# Fitting a minibinder to a charged edge of a SixA phosphatase

A protein surface crowded with charges is awkward to bind. Its acids and bases are already well served by water, and a binder has to repay the cost of displacing that water with hydrogen bonds, paired charges and close packing. The site here, on a SixA phosphatase family protein from Mariniradius, combined an acidic strand with nearby loops and helices bearing both charged and nonpolar side chains.

Target sequence: MLALYLLRHGESTPVNSVSGDIGRNLTSTGREKLLQLAKLLKRKNINFDHLLVSPAKRTMETKSVLESELGDLDFEIDESLYEGIPRALIDAICRQPKEFKSILLVGHNPGISAVASYFSGDNFISLSPGMMAIIYFNLEDWKMLSANSGTLMEILH

Starting minibinder, 71 residues: MKRRRFEVGGLVIDLAASEPDPDGYYLARVRIRRRGAPEASARRPRYRRARFRTADEALDRAREILELAYR

In silico complex, binder last:
Amino acid sequence: MLALYLLRHGESTPVNSVSGDIGRNLTSTGREKLLQLAKLLKRKNINFDHLLVSPAKRTMETKSVLESELGDLDFEIDESLYEGIPRALIDAICRQPKEFKSILLVGHNPGISAVASYFSGDNFISLSPGMMAIIYFNLEDWKMLSANSGTLMEILH
Amino acid sequence: MKRRRFEVGGLVIDLAASEPDPDGYYLARVRIRRRGAPEASARRPRYRRARFRTADEALDRAREILELAYR
Repeated sequence: MLALYLLRHGESTPVNSVSGDIGRNLTSTGREKLLQLAKLLKRKNINFDHLLVSPAKRTMETKSVLESELGDLDFEIDESLYEGIPRALIDAICRQPKEFKSILLVGHNPGISAVASYFSGDNFISLSPGMMAIIYFNLEDWKMLSANSGTLMEILH
Repeated sequence: MKRRRFEVGGLVIDLAASEPDPDGYYLARVRIRRRGAPEASARRPRYRRARFRTADEALDRAREILELAYR
């Protein structure tokens, strides 16, 4: 059993100054929604073996808000997740070692919603900022994941 | 062996260039700790990106990204 958690970063400010799109921050509302999500994850006893995160300010801040409630997470920063094309996200997930049983990916639309739909099969999944899709796979190795190989268990918001 | 250290957002970040891979490209290795925290508490996230032909380019890119991420 493998568990994939797909989180779209929280609500973010418009493009700012010289930092451009990659430097956009979370809003205070976005941070608060993520804090409530983190408390919910804690109540559900949901743990992550590994976190994949885009280097964008808003995804890194999303990680930090979750860590404020869950404690430090083992993580990897992957620049390919910022571009958001579904193949890049799928490849990042599928190359993870089988010793990880639960993986959180913090990323961007439209790629993160497309990946959720790809793995769960035909469902139109549209994640709003701060929403998390939970997908379970009856498989033992991330390299075996394919289209329609997972079951959408829940969307948390 | 090229190294850099900088501070951002209350963190001390150490970067080191890896040895070049067999194709002659360099990667940055990352250590992150809170200022004043024990060195044993340092986190070592993997940092994945396109490879660079020089150690300086790898370190410059990693610093640029991490400064933006933690500012």

All structures and outcomes below came from a structure prediction model, and real binding may differ.

In the starting design, the binder's fourth strand (R46 to R48) paired with the target's strand around I77, while the binder's helix lay against the target's P55, K57 and M60. Each mutant carried one substitution and was compared with the current lead, the best design up to that point.

## R48M

The R48M mutant scored below the starting design. The binder's R48 had formed backbone hydrogen bonds with the target's I77 and E79, packed against E76 and D78, and made a salt bridge to E76, though it also sat near the positive R95. With methionine, the model could not place the binder reliably. Methionine keeps much of the length but none of the charge, which may matter beside so acidic a strand.

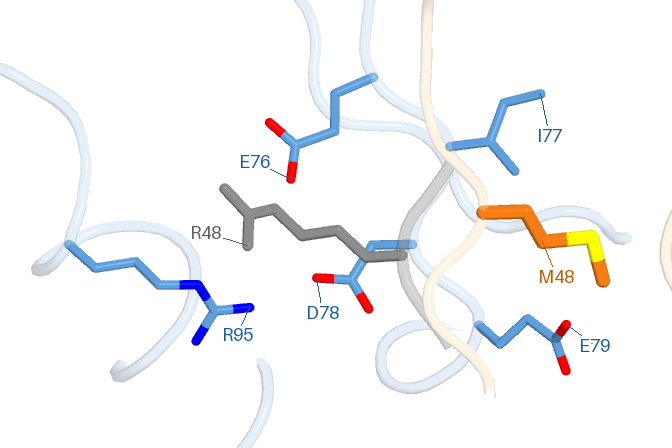
R48M laid onto the earlier design's pose, with the old side chain in gray, the new one in orange and the target's E76, I77, D78, E79 and R95 in blue. Dashes in these pictures mark polar contacts in a single prediction; the text counts only contacts that most of the models share.

## I65D

Predicted binding was weaker with I65D, in the binder's helix. Isoleucine had rested against the target's P55, whereas the aspartate mutant had no dependable pose. A short, negative side chain probably offered little to the proline ring and faced repulsion from the target's nearby E79.

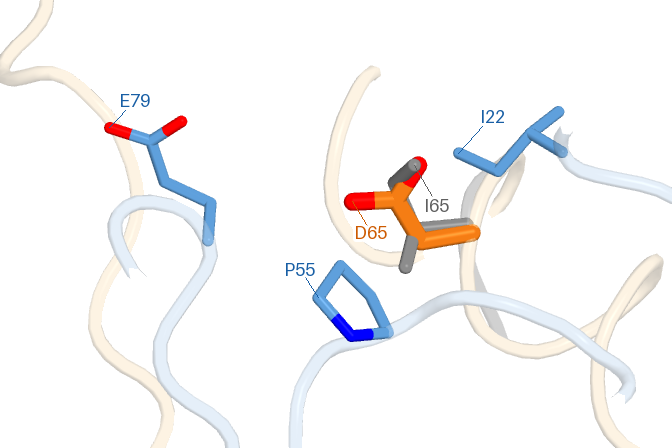
I65D with the target's I22, P55 and E79.

## A69P

A69P, near the end of the same helix, scored far below the lead. The alanine had touched the target's M60 and hydrogen bonded to K57 through its backbone. Proline left the docking uncertain, plausibly because its ring distorted the helical turn that presented those contacts.

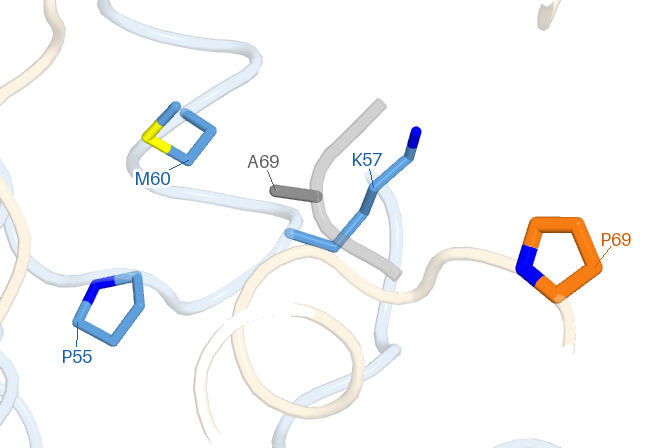
A69P laid onto the earlier design's pose, beside the target's P55, K57 and M60.

## Y70K

Next door, Y70K made predicted binding much weaker. The tyrosine ring had lain against the target's M60, and without it the model settled on no clear arrangement. Lysine may have been unwelcome in its own right, since it brought positive charge toward the target's K57 and K63.

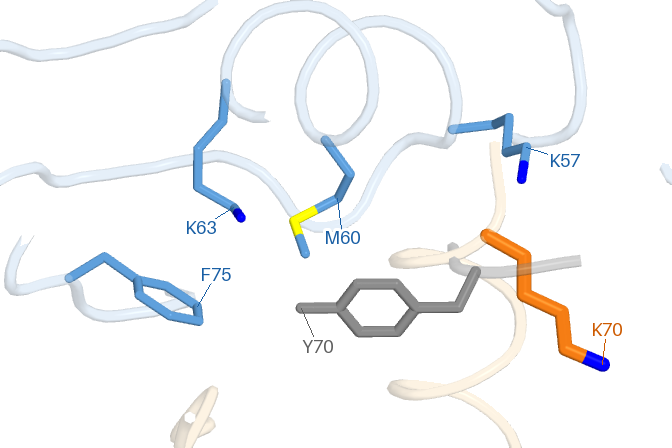
Y70K laid onto the earlier design's pose, near the target's K57, M60, K63 and F75.

## A62L

A62L scored above the starting design and became the current lead. Neither alanine nor leucine at this helix position made steady contact with the target, so the effect appeared to be indirect.

Elsewhere, the binder's R46 gained a backbone hydrogen bond with the target's F75, I65 reached E79, and L68 met I22. The binder's R48 lost its packing and salt bridge with the target's E76, so that pairing was evidently dispensable. Leucine may have changed how the helix sat within the binder, although the contacts did not establish this.

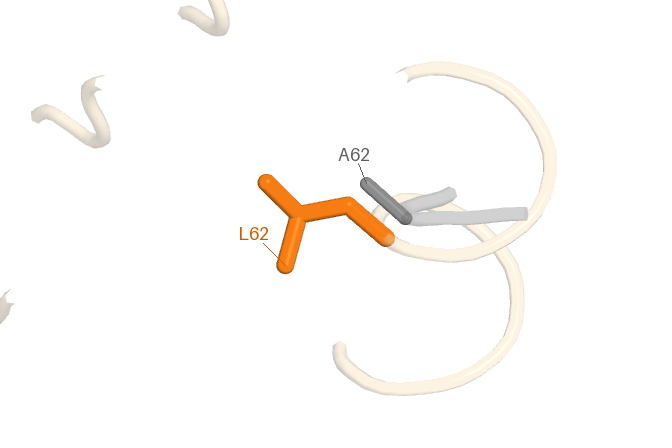
A62L, with no target residue close enough to be drawn.

## R48E

On the new lead, R48E weakened predicted binding sharply. Arginine had been holding its backbone bonds to the target's I77 and E79 and packing against D78 and R95. Glutamate might have seemed a good partner for R95, but the mutant could not be docked with any certainty. The target's acidic E76, D78 and E79 probably counted for more, which would fit a neutral residue faring poorly here and a negative one very poorly.

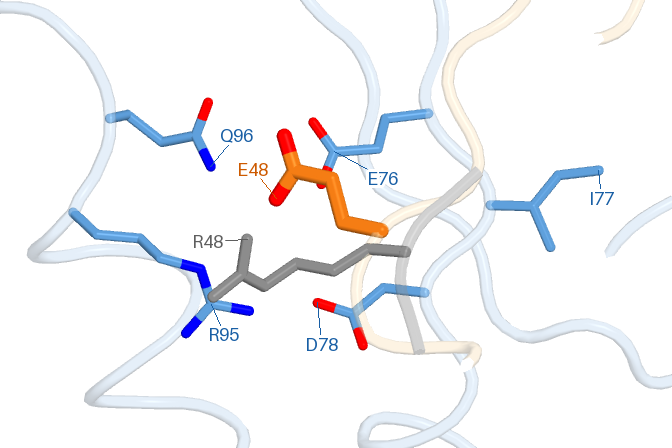
R48E laid onto the earlier design's pose, with the target's E76, I77, D78, R95 and Q96.

## A69E

The A69E mutant fell far below the lead. Glutamate kept both of alanine's contacts, with the target's K57 and M60, but its neighbors suffered: the binder's I65 left E79, Y70 left M60, and R71 lost its backbone bond to K57. Together with the proline result, this suggested that the position needed a small residue that let the helix sit undisturbed.

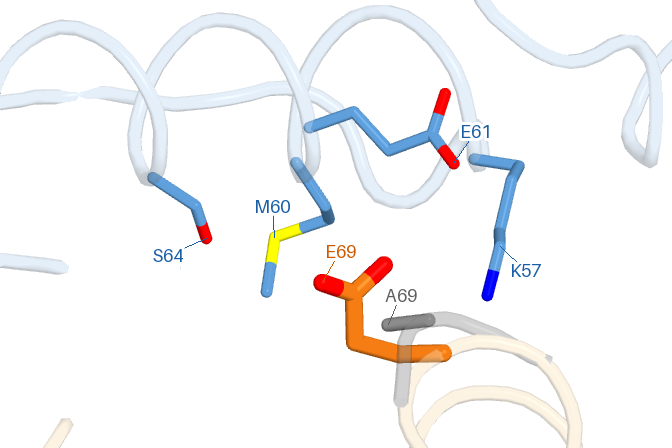
A69E with the target's K57, M60, E61 and S64.

## R49S

Predicted binding became much stronger with R49S, in the loop after the binder's strand, and this mutant took over as lead. Arginine had packed against the target's E79 and formed a salt bridge with it, while serine only grazed that residue. The binder's I65 moved from E79 to I77, R43 lost contact with F75, and Y70 came off M60.

These mostly lost contacts did not explain the gain. One possibility is that a smaller side chain eased crowding at the end of the paired strands.

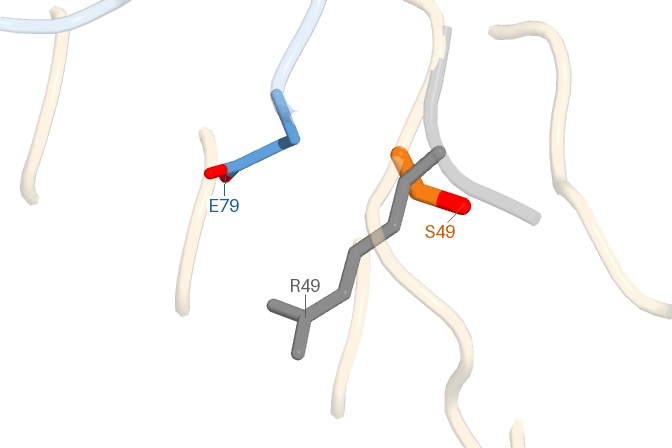
R49S beside the target's E79.

## R43D

R43D, in the loop before the strand, scored far below the lead. Despite lying near the target's positive K63, arginine had made salt bridges to E67 and D72 and a hydrogen bond to the backbone of L73. Aspartate lost all three and put a negative charge next to D72. The likely cause was an anchor turned into a source of repulsion.

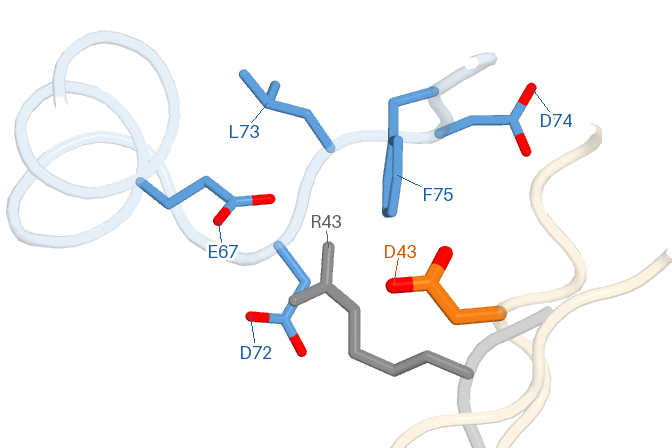
R43D with the target's E67, D72, L73, D74 and F75.

## L68F

With L68F in the binder's helix, predicted binding was weaker. Leucine had fitted against the target's I22, G23 and K57, with a backbone hydrogen bond to K57. Phenylalanine retained everything except the I22 contact. Both side chains are nonpolar, so shape was the probable difference, with the flat ring less able to follow this surface.

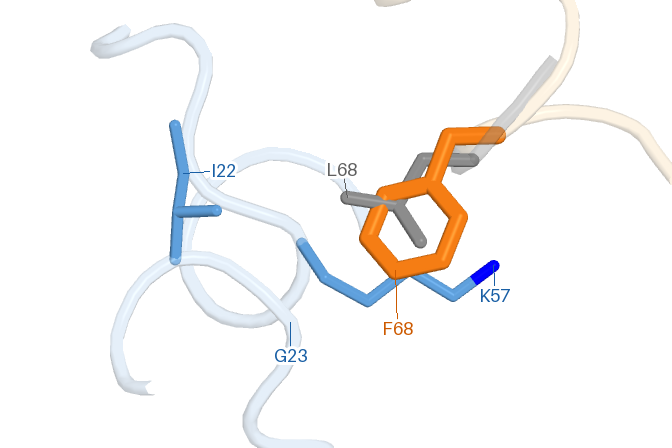
L68F against the target's I22, G23 and K57.

## I65R

I65R scored above the lead and was carried forward, joining A62L and R49S. Isoleucine had been touching the target's P55 and I77. Arginine gave up I77 but kept P55, added I22 and formed a salt bridge with E79, while the binder's A69 made its backbone bond to K57.

Arginine seemed to do two jobs, laying its long side chain over nonpolar residues and presenting a positive tip to the acid. That also fitted the earlier result with aspartate, which could do neither.

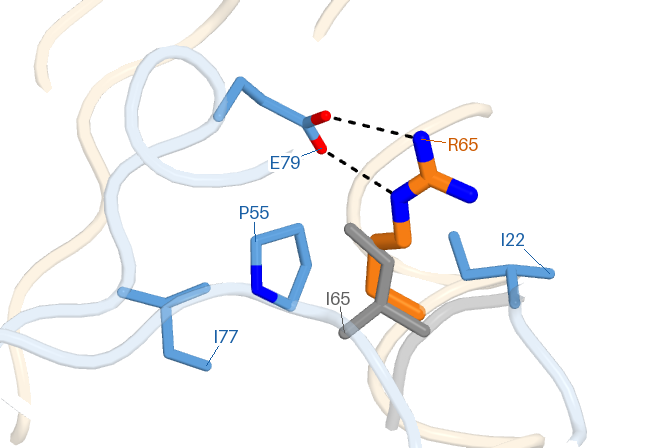
I65R with the target's I22, P55, I77 and E79.

## R46N

In the binder's strand, R46N gave much weaker predicted binding. Arginine had made backbone hydrogen bonds with the target's F75 and I77 and packed against E76. Asparagine kept the I77 and E76 contacts but lost the bond to F75, and the return of the binder's Y70 to M60 did not compensate. A short, neutral residue with little preference for strands may have loosened this end of the pairing.

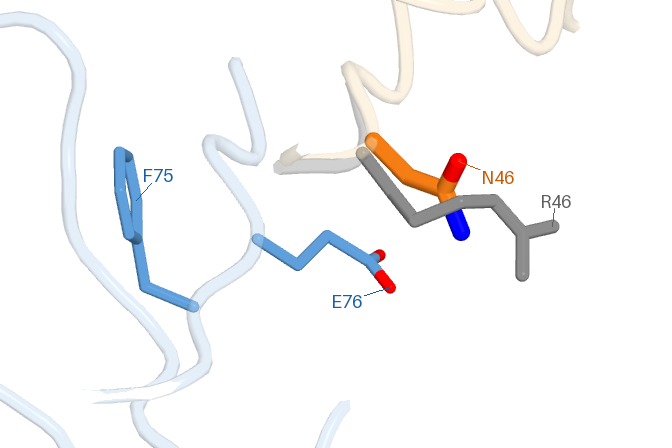
R46N beside the target's F75 and E76.

## R65K

R65K scored far below the lead. Lysine preserved the salt bridge to the target's E79 and the contact with I22, but no longer touched P55. The binder's L68 also lost its packing against I22, G23 and K57, although Y70 regained M60. Positive charge alone was not enough, and arginine's longer reach and broad, flat tip probably helped seat the helix.

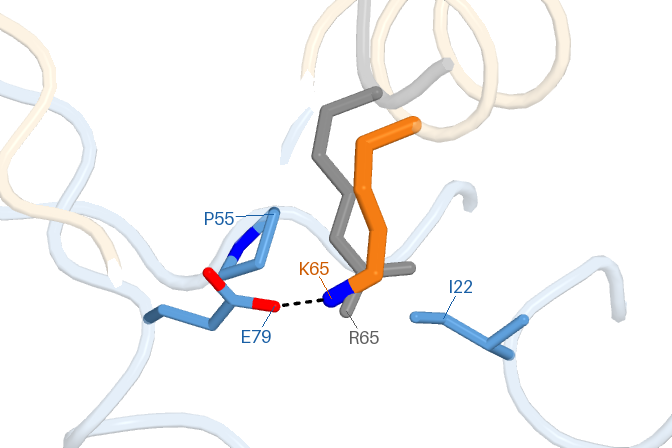
R65K with the target's I22, P55 and E79.

## R46Y

Predicted binding dropped steeply with R46Y. Tyrosine held the backbone bond to the target's I77 but lost both the F75 bond and the packing against E76, while the binder's Y70 again found M60. Tyrosine is generally comfortable in strands, so strand preference could not explain both results here. More likely, a long, flexible, positive side chain suited the acidic surroundings better than either neutral replacement.

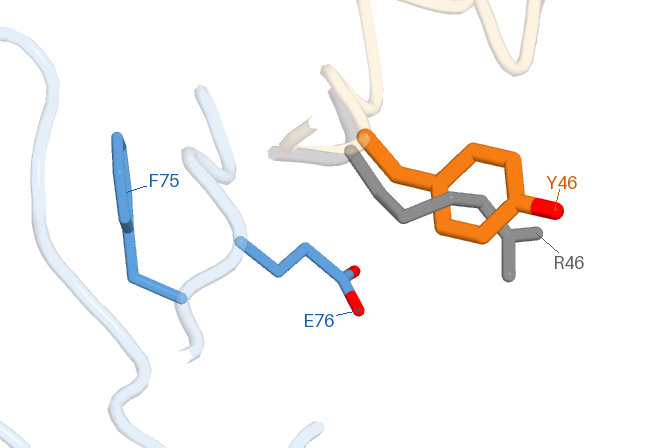
R46Y beside the target's F75 and E76.

## A50I

The loop substitution A50I scored below the lead. Alanine had only brushed the target's E79, and isoleucine made no lasting contact. The binder's R48 recovered its salt bridge to E76, S49 packed against E79 and Y70 against M60. However, R46 lost its bond to F75, R65 left P55 and L68 stopped packing against K57. The branched side chain may have nudged both strand and helix out of position.

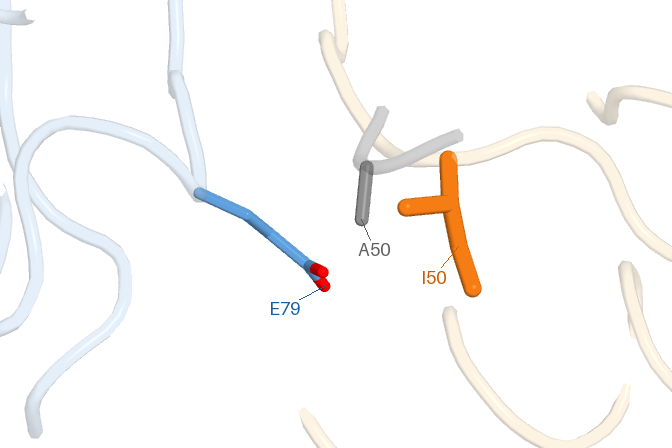
A50I near the target's E79.

## S49R

Restoring arginine with S49R weakened predicted binding, so the lead kept its serine. Where serine had just skimmed the target's E79, arginine now packed against D78 and S80, hydrogen bonded to S80 and approached the positive R95. The binder's R48, A50 and Y70 picked up packing, but R46 lost its contacts with the target's F75 and E76, and A69 lost its bond to K57. Serine had now outscored arginine in two backgrounds, suggesting that bulk here was paid for elsewhere in the interface.

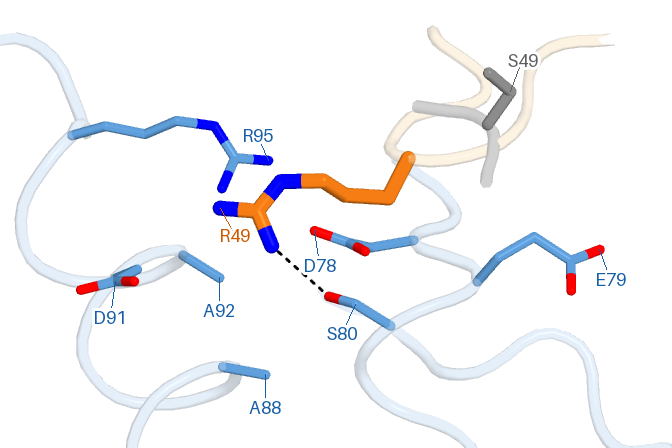
S49R with the target's D78, E79, S80, A88, D91, A92 and R95.

## The resulting design

The best design combined R49S, A62L and I65R. It scored far above the starting design, and its interface was predicted with confidence.

Final sequence: MKRRRFEVGGLVIDLAASEPDPDGYYLARVRIRRRGAPEASARRPRYRSARFRTADEALDRLRERLELAYR

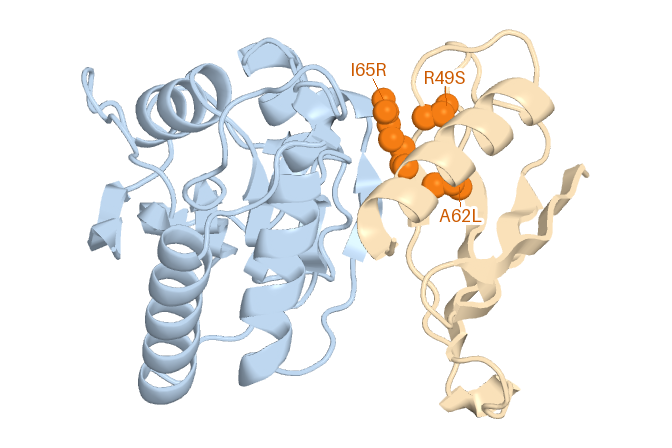
The whole final complex, with the target in pale blue, the binder in pale orange and the side chains that differ from the start as orange spheres.

## What this target wants from a binder

The predictions favored a strand at binder positions 46 to 48, paired through its backbone with the target's F75, I77 and E79. Arginine was preferred at 46 and 48, and at 43, where it bridged to the target's E67 and D72. The binder's P45 and Y47 added contacts with F75, I77 and E79, but were never varied.

On the binder's helix, the model preferred arginine at 65 to span the target's I22, P55 and E79, leucine at 68 against I22, G23 and K57, and a small alanine at 69 against M60. Leucine at 62 helped without steadily touching the target.

The changes to avoid, by these predictions, were acids at 43, 48, 65 or 69, proline at 69, an aromatic ring at 46 or 68, lysine at 65 or 70, and bulk at 49 or 50. An extra salt bridge was no guarantee of a better score, and side chains appeared to be favored when they let the strand and helix sit well together.